The target is an ABM domain-containing protein from Nocardiopsaceae.

Target sequence: MNPVALVISIRVLPGRRDAFLRGISRNAANALRHEPGCRRFDVVGDPTDENAFWVYEVFADEDALAAHRRTPHFLRWQREKAELVVPDSQVDRLGPLLVGGA

Starting binder: MSKSEIKKALKKVEKLFKKVEKDQSKAPKMLKYLKKFRKKIDPKDIIGLAAIDALIETVKKLMKMPPGSKEAKEAIELIDSQLDEVDDILLEN

Co-folded model of the target and the binder:
């Protein structure tokens, strides 16, 4: 019924910030262009730590999120990310979007 | 398939897509070629296969849409963008 929102916190290895931003930008752009169920894909910087980020994603429903995880751009990004991110630093919080816009 | 063979196949896919942009009824011919191309892709290239499969699915959906409709125009724009991604993935710049 409600859209689903995914809130991610993640830290990037020293020296990998630019590569991280390029890779996640490609994933975000392809998600927004290719996935009718992807409503939002934002990458937010942490003003206190240049290598810390929050990612905010909104999908039309759980099926749309599952479809996202099968896309070529998601799979490519997962492979790239393994070399860029501090191991075990990614925390995912998934929940229904109760208040907010499309 | 060699890189050269992939480039040649992708050029033919783009030519077929240009025909679909002008006349949506050409979509079945494009789909037939995409399925043939898919069979030649290395089965271990999971990301490449995912990219081709996403494209194939969009072409299948276009075939069911009223010609000239808003949804058909949106599907055509999506196919165009998916072709860029297929090129990028299979040719690995």
């Amino acid at each position: 019924m409600n859209p689903v929102a995914l809130v991610i916190s993640i830290r990037v290895l020293p020296g990998r910030r630019d590569a991280f931003l390029r890779g996640i930008s490609r994933n975000a752009a392809n998600a927004l262009r290719h996935e009718p169920g992807c409503r939002r894909f934002d990458v937010v910087g942490d003003p206190t730590d240049e290598n810390a980020f929050w990612v905010y994603e909104v999908f039309a429903d759980e099926d749309a999120l599952a479809a996202h995880r099968r896309t070529p751009h998601f799979l490519r990004w997962q492979r790239e990310k393994a070399e860029l991110v501090v191991p075990d630093s990614q925390v995912d919080r998934l929940g229904p979007l109760l208040v907010g816009g499309a | 398939m060699s890189k050269s063979e992939i480039k040649k196949a992708l050029k033919k896919v783009e030519k077929l897509f240009k025909k679909v942009e002008k006349d949506q009824s050409k979509a079945p011919k494009m789909l037939k070629y995409l399925k043939k191309f898919r069979k030649k892709i290395d089965p271990k290239d999971i990301i490449g296969l995912a990219a081709i499969d996403a494209l194939i699915e969009t072409v299948k959906k276009l075939m069911k849409m009223p010609p000239g409709s808003k949804e058909a125009k949106e599907a055509i724009e999506l196919i165009d963008s998916q072709l860029d991604e297929v090129d990028d993935i299979l040719l690995e710049n």

Every structure and binding outcome here is computed, not measured.

## Candidate 1: Gln82Leu/Glu85Thr

Following Gln82Leu/Glu85Thr, the predicted complex is far less stable than the starting one. On the binder's fourth helix, Gln82 and Glu85 both lie against target His34, and Glu85 hydrogen-bonds to Asn30, His34 and His73. The variant has no reliable pose. Losing that polar network is a plausible cause, though the mutations cannot be judged separately.

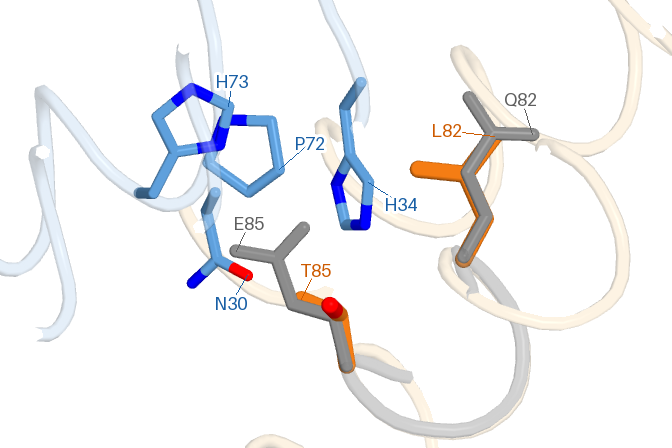
Gln82Leu/Glu85Thr laid onto the earlier pose near Asn30, His34 and His73, with old side chains gray, new ones orange and target residues blue. Here and below, any dashes link polar atoms that lie close in one sampled model; the discussion ignores those that don't recur across predictions.

## Candidate 2: Leu78Val/Glu85Asp

The Leu78Val/Glu85Asp variant is predicted to bind far worse than the current lead, still the starting design. No convincing placement emerges. Aspartate keeps the charge but may fall short of Glu85's hydrogen-bond partners, while valine may lose Leu78's contact with target His34. Either shortening could be responsible.

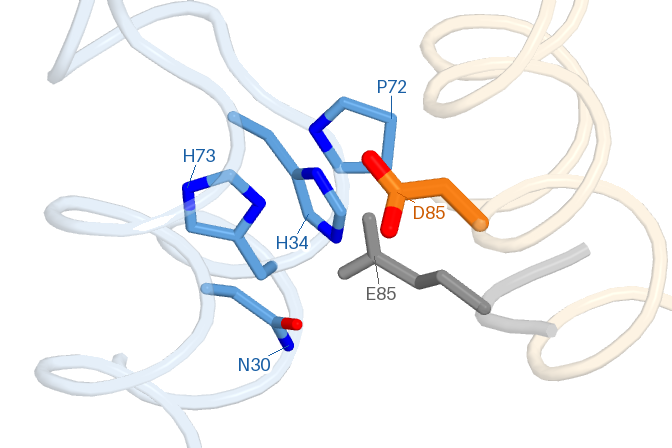
Glu85Asp beside target Asn30, His34, Pro72 and His73.

## Candidate 3: Ile89Val

Relative to the current lead, Ile89Val makes the predicted interaction weaker. Ile89, late in helix 4, only grazes target Pro72 and Arg76, yet removing one methyl group leaves the pose uncertain. Such marginal contacts do not readily explain the loss.

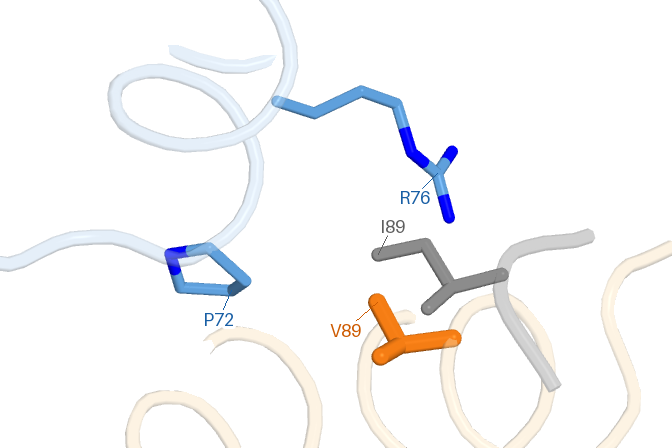
Ile89Val near target Pro72 and Arg76.

## Candidate 4: Leu78Ile/Gln82Lys

Leu78Ile/Gln82Lys is predicted to be strongly unfavorable for binding. Both original residues rest on target His34, and the variant finds no dependable pose. The branching at 78 changes, and 82 brings a positive charge toward an arginine-rich surface; either might disturb the fit.

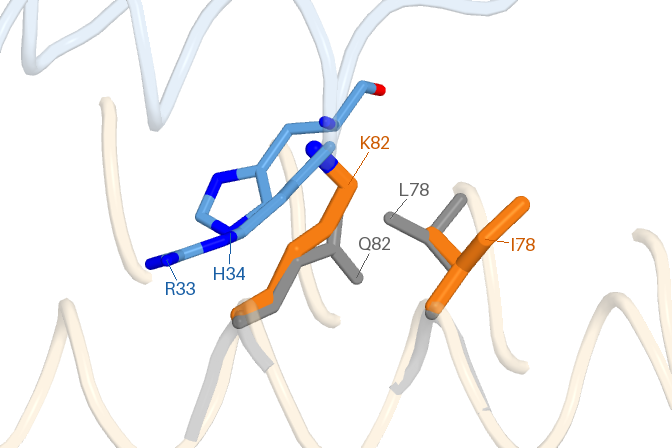
Leu78Ile/Gln82Lys laid onto the earlier pose beside target Arg33 and His34.

## Candidate 5: Ala54Trp

Following Ala54Trp, the modelled complex is far more stable. Ala54, on helix 3, has no consistent contact, whereas tryptophan lies across target Arg70, Thr71 and Pro72. A broad indole suits a proline ring and the aliphatic stretch of an arginine, so it probably supplies a missing anchor.

The binder also shifts. Its Gln82 gains a hydrogen bond to Asn30 and contact with Pro72, and Ser81 settles against His34, while Ile47 leaves Leu75 and Arg76, and Ala50 leaves Pro72. This becomes the current lead.

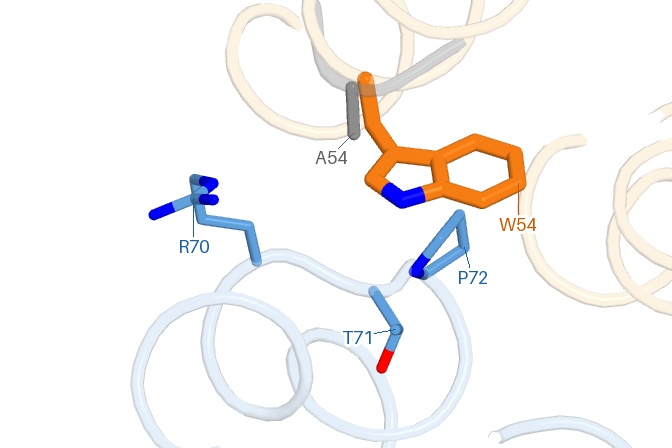
Ala54Trp against target Arg70, Thr71 and Pro72, with the old binder laid onto the new pose.

## Candidate 6: Asp88Tyr

The Asp88Tyr variant is expected to bind far worse than the current lead. Asp88, on helix 4, leans on target Arg76 and forms a salt bridge with it. With tyrosine, the binder cannot be placed confidently. The charge is gone, but the bulky ring may also be hard to accommodate.

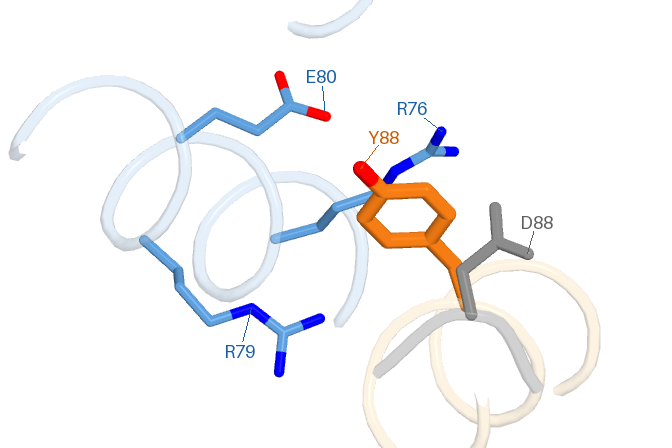
Asp88Tyr laid onto the earlier pose near target Arg76, Arg79 and Glu80.

## Candidate 7: Ile89Phe

Relative to the current lead, Ile89Phe makes the computed interaction much weaker. In the shifted pose, Ile89 contacts target Pro72, Leu75 and Arg76, with a backbone hydrogen bond to Arg79. Phenylalanine touches all of these but loses that bond.

Elsewhere, binder Glu92 gains a salt bridge to Arg79, and Glu85 gains packing against Arg76 while losing it against His73. Gln82 gives up its bond to Asn30, and Lys61 approaches the like-charged Arg70. The ring seems to fit only by disturbing the wider interface.

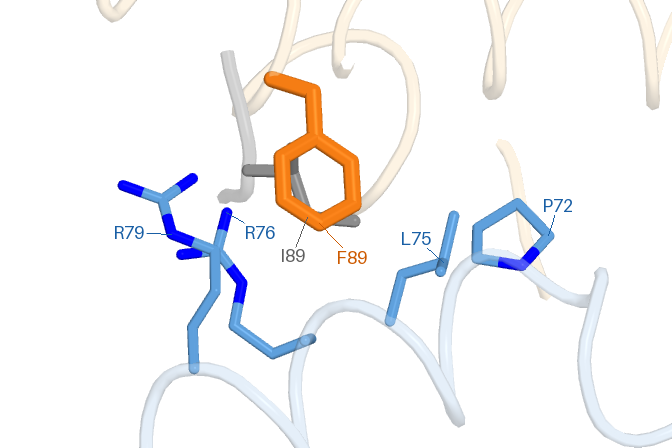
Ile89Phe among target Pro72, Leu75, Arg76 and Arg79.

## Candidate 8: Asp88Ala/Ile89Val

Asp88Ala/Ile89Val is predicted to be favorable for binding. Ala88 still touches target Arg76, without the salt bridge. Val89 gives up Pro72 but keeps Leu75, Arg76 and the backbone bond to Arg79. Binder Ile47 regains Leu75, while Leu78 slips off His34.

The smaller pair may let this end of the helix sit more comfortably. Neither mutation earns the credit alone, since Ile89Val was tested singly only before Trp54 changed the pose. The salt bridge is evidently dispensable here, which makes bulk the likelier problem with Tyr88. Both mutations pass into the current lead.

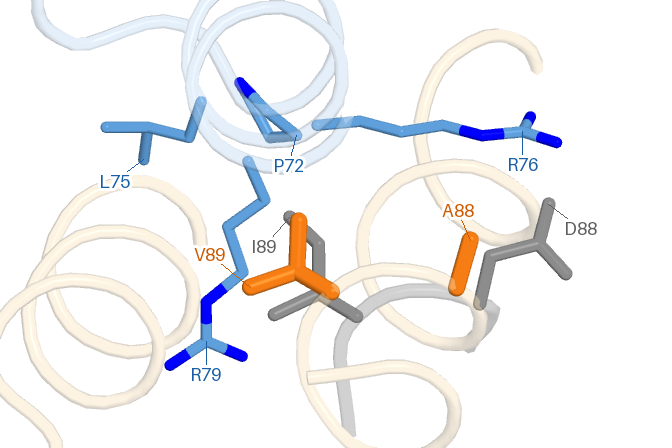
Asp88Ala/Ile89Val beside target Pro72, Leu75, Arg76 and Arg79.

## Candidate 9: Leu78Tyr

Following Leu78Tyr, the predicted complex is about as stable as the current lead's. Leu78 now only brushes target His34, and tyrosine makes fuller contact. That apparently adds little at the edge of the interface, and leucine stays.

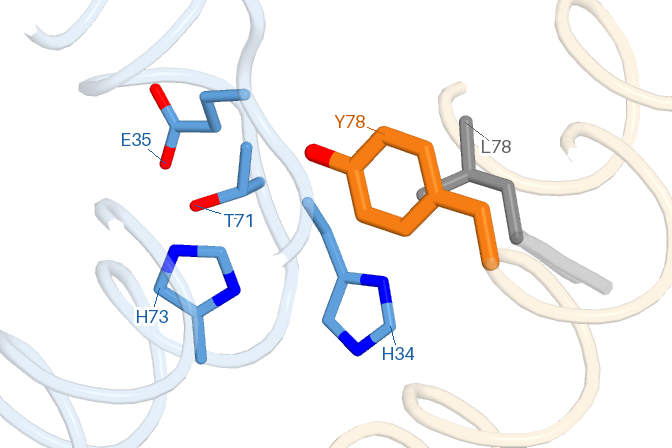
Leu78Tyr near target His34, Glu35, Thr71 and His73.

## Candidate 10: Phe37Leu

The Phe37Leu variant is predicted to bind about as well as the current lead. Neither side chain at this helix 2 position engages the target consistently, which fits the lack of effect. Phe37 is retained.

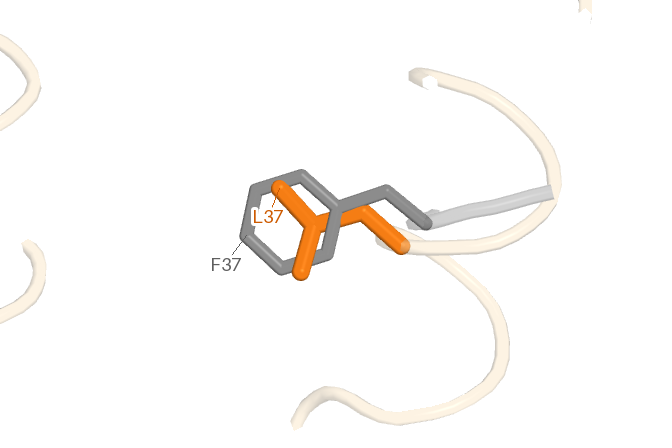
Phe37Leu, with no target residue close enough to be drawn.

## Candidate 11: Ala50Glu

Relative to the current lead, Ala50Glu makes the modelled interaction far weaker. Ala50, on helix 3, sits against target Leu75, and the glutamate variant has no trustworthy pose. A longer, charged side chain probably suits this close, nonpolar contact poorly.

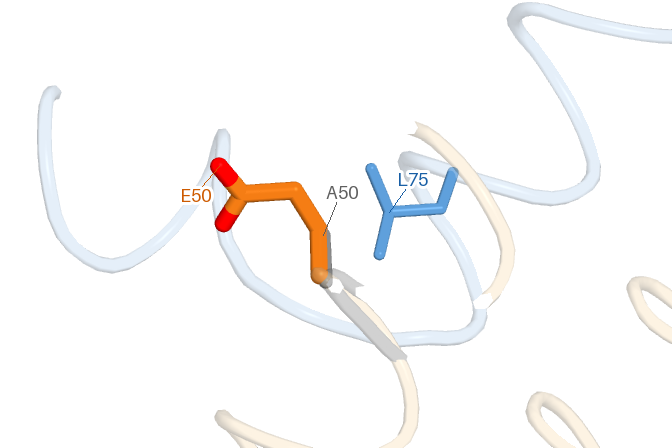
Ala50Glu laid onto the earlier pose beside target Leu75.

## Candidate 12: Ser4Lys/Ala50Met

Ser4Lys/Ala50Met is computed to be strongly unfavorable for binding. Again no clear pose emerges. Ser4, on helix 1, has no regular target contact, so suspicion falls on position 50, although it is not isolated. Methionine should suit target Leu75 chemically; taken with glutamate, the result suggests a shortage of room.

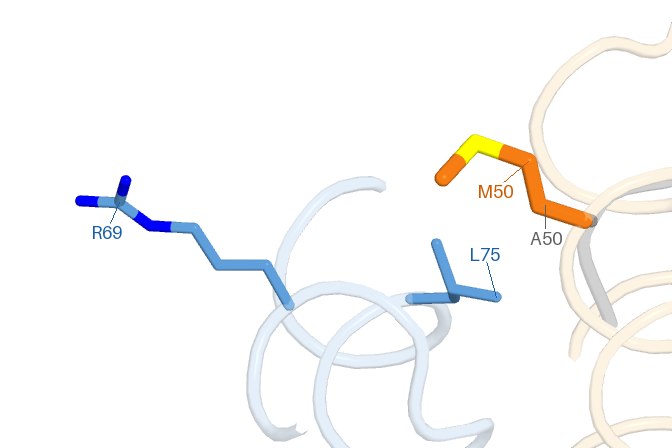
Ala50Met laid onto the earlier pose near target Arg69 and Leu75.

## Candidate 13: Val86Asn

Following Val86Asn, the predicted complex is much less stable. Val86, on helix 4, rests on target Pro72, and so does asparagine, so the contacts alone do not explain the drop. A polar amide may be costly to bury against the proline ring.

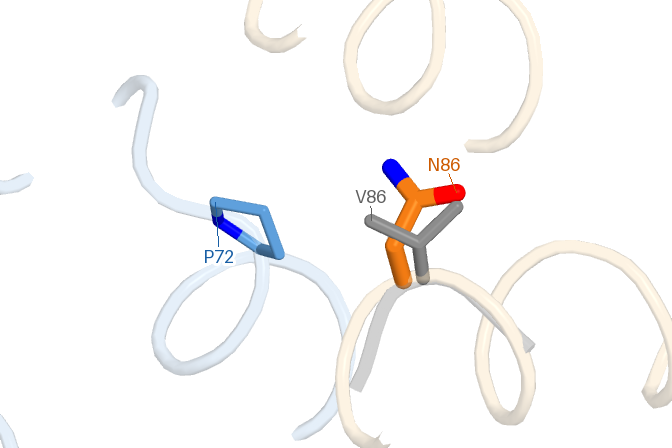
Val86Asn against target Pro72.

## Candidate 14: Asp45Asn/Trp54Leu

The Asp45Asn/Trp54Leu variant is expected to bind far worse than the current lead. Its placement is unresolved. Asn45, in a binder loop, lacks the charge for Asp45's salt bridge to target Arg79, and leucine offers less surface than tryptophan to Arg70, Thr71 and Pro72. The earlier gain from Trp54 makes its removal a likely contributor, but both changes may matter.

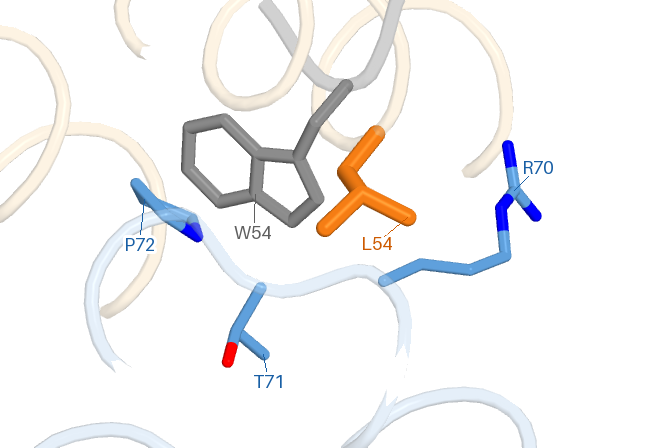
Trp54Leu beside target Arg70, Thr71 and Pro72.

## Candidate 15: Glu85Tyr

Relative to the current lead, Glu85Tyr makes the predicted interaction far weaker. Glu85 now forms salt bridges with target Arg26 and Arg76 while lying against Pro72 and His73. Tyrosine is neutral and bulkier, and no credible pose remains. With the earlier threonine and aspartate variants, this suggests that the site needs both glutamate's charge and its reach.

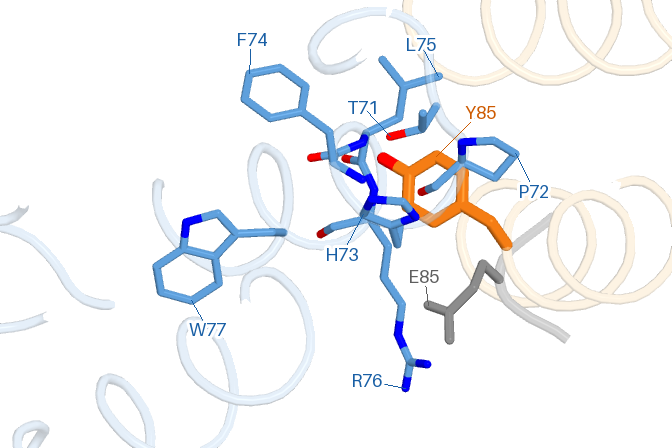
Glu85Tyr laid onto the earlier pose among target residues including Pro72, His73 and Arg76.

## Candidate 16: Leu78Arg/Val86Leu

Leu78Arg/Val86Leu is predicted to be highly unfavorable for binding. Arg78 reaches target Pro36, where leucine only skirted His34, and Leu86 loses valine's hold on Pro72. The binder shifts: its Ile47 and Ala50 move onto Pro72, and Ile47 also meets Arg76. Meanwhile, Asp45 loses its salt bridge to Arg79, Ala50 leaves Leu75 and Trp54 leaves Arg70. That rearrangement probably accounts for the decline, though either mutation could drive it.

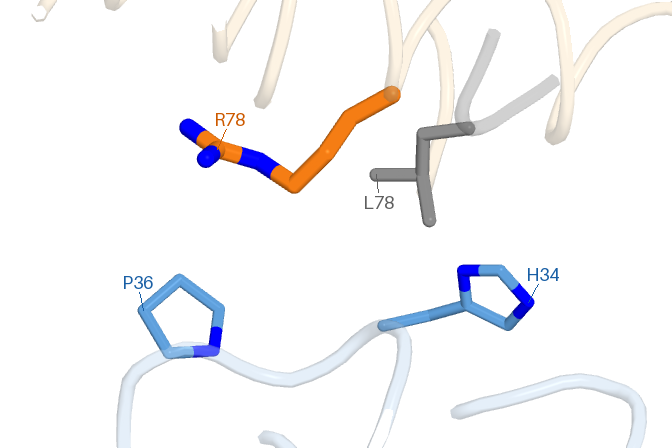
Leu78Arg near target His34 and Pro36.

## What the target wants

The best design overall is candidate 8, which carries Ala54Trp/Asp88Ala/Ile89Val. It is predicted to bind far better than the start, with a confidently modelled interface.

Final binder: MSKSEIKKALKKVEKLFKKVEKDQSKAPKMLKYLKKFRKKIDPKDIIGLAAIDWLIETVKKLMKMPPGSKEAKEAIELIDSQLDEVDAVLLEN

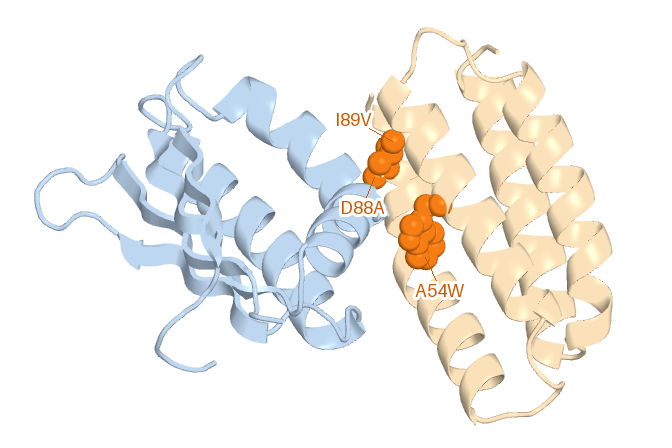
The whole final complex, with the target pale blue, the binder pale orange and side chains that differ from the start as orange spheres.

The predictions favor a binder whose third and fourth helices cover the target's Arg70 to Arg79 stretch. The clearest gain comes from a large aromatic, Trp54, over Arg70, Thr71 and Pro72. Nearby, they favor compact nonpolar binder residues: Ala50 on Leu75, Val86 on Pro72, and Ala88 together with Val89 along Leu75 and Arg76.

Polar contacts complete the modelled interface. Binder Glu85 needs a long acidic side chain to reach Arg26 and Arg76. Gln82 hydrogen-bonds to Asn30 and His73, and Asp45 pairs with Arg79; both seem worth keeping, though neither was changed alone. Ile47 on Leu75 and Arg79, and Ser81 on His34, remain untested.

The predictions argue against longer side chains at binder position 50, aromatic rings at 85, 88 or 89, and a polar residue at 86. Tyrosine at 78 and leucine at 37 are tolerated but bring no predicted gain.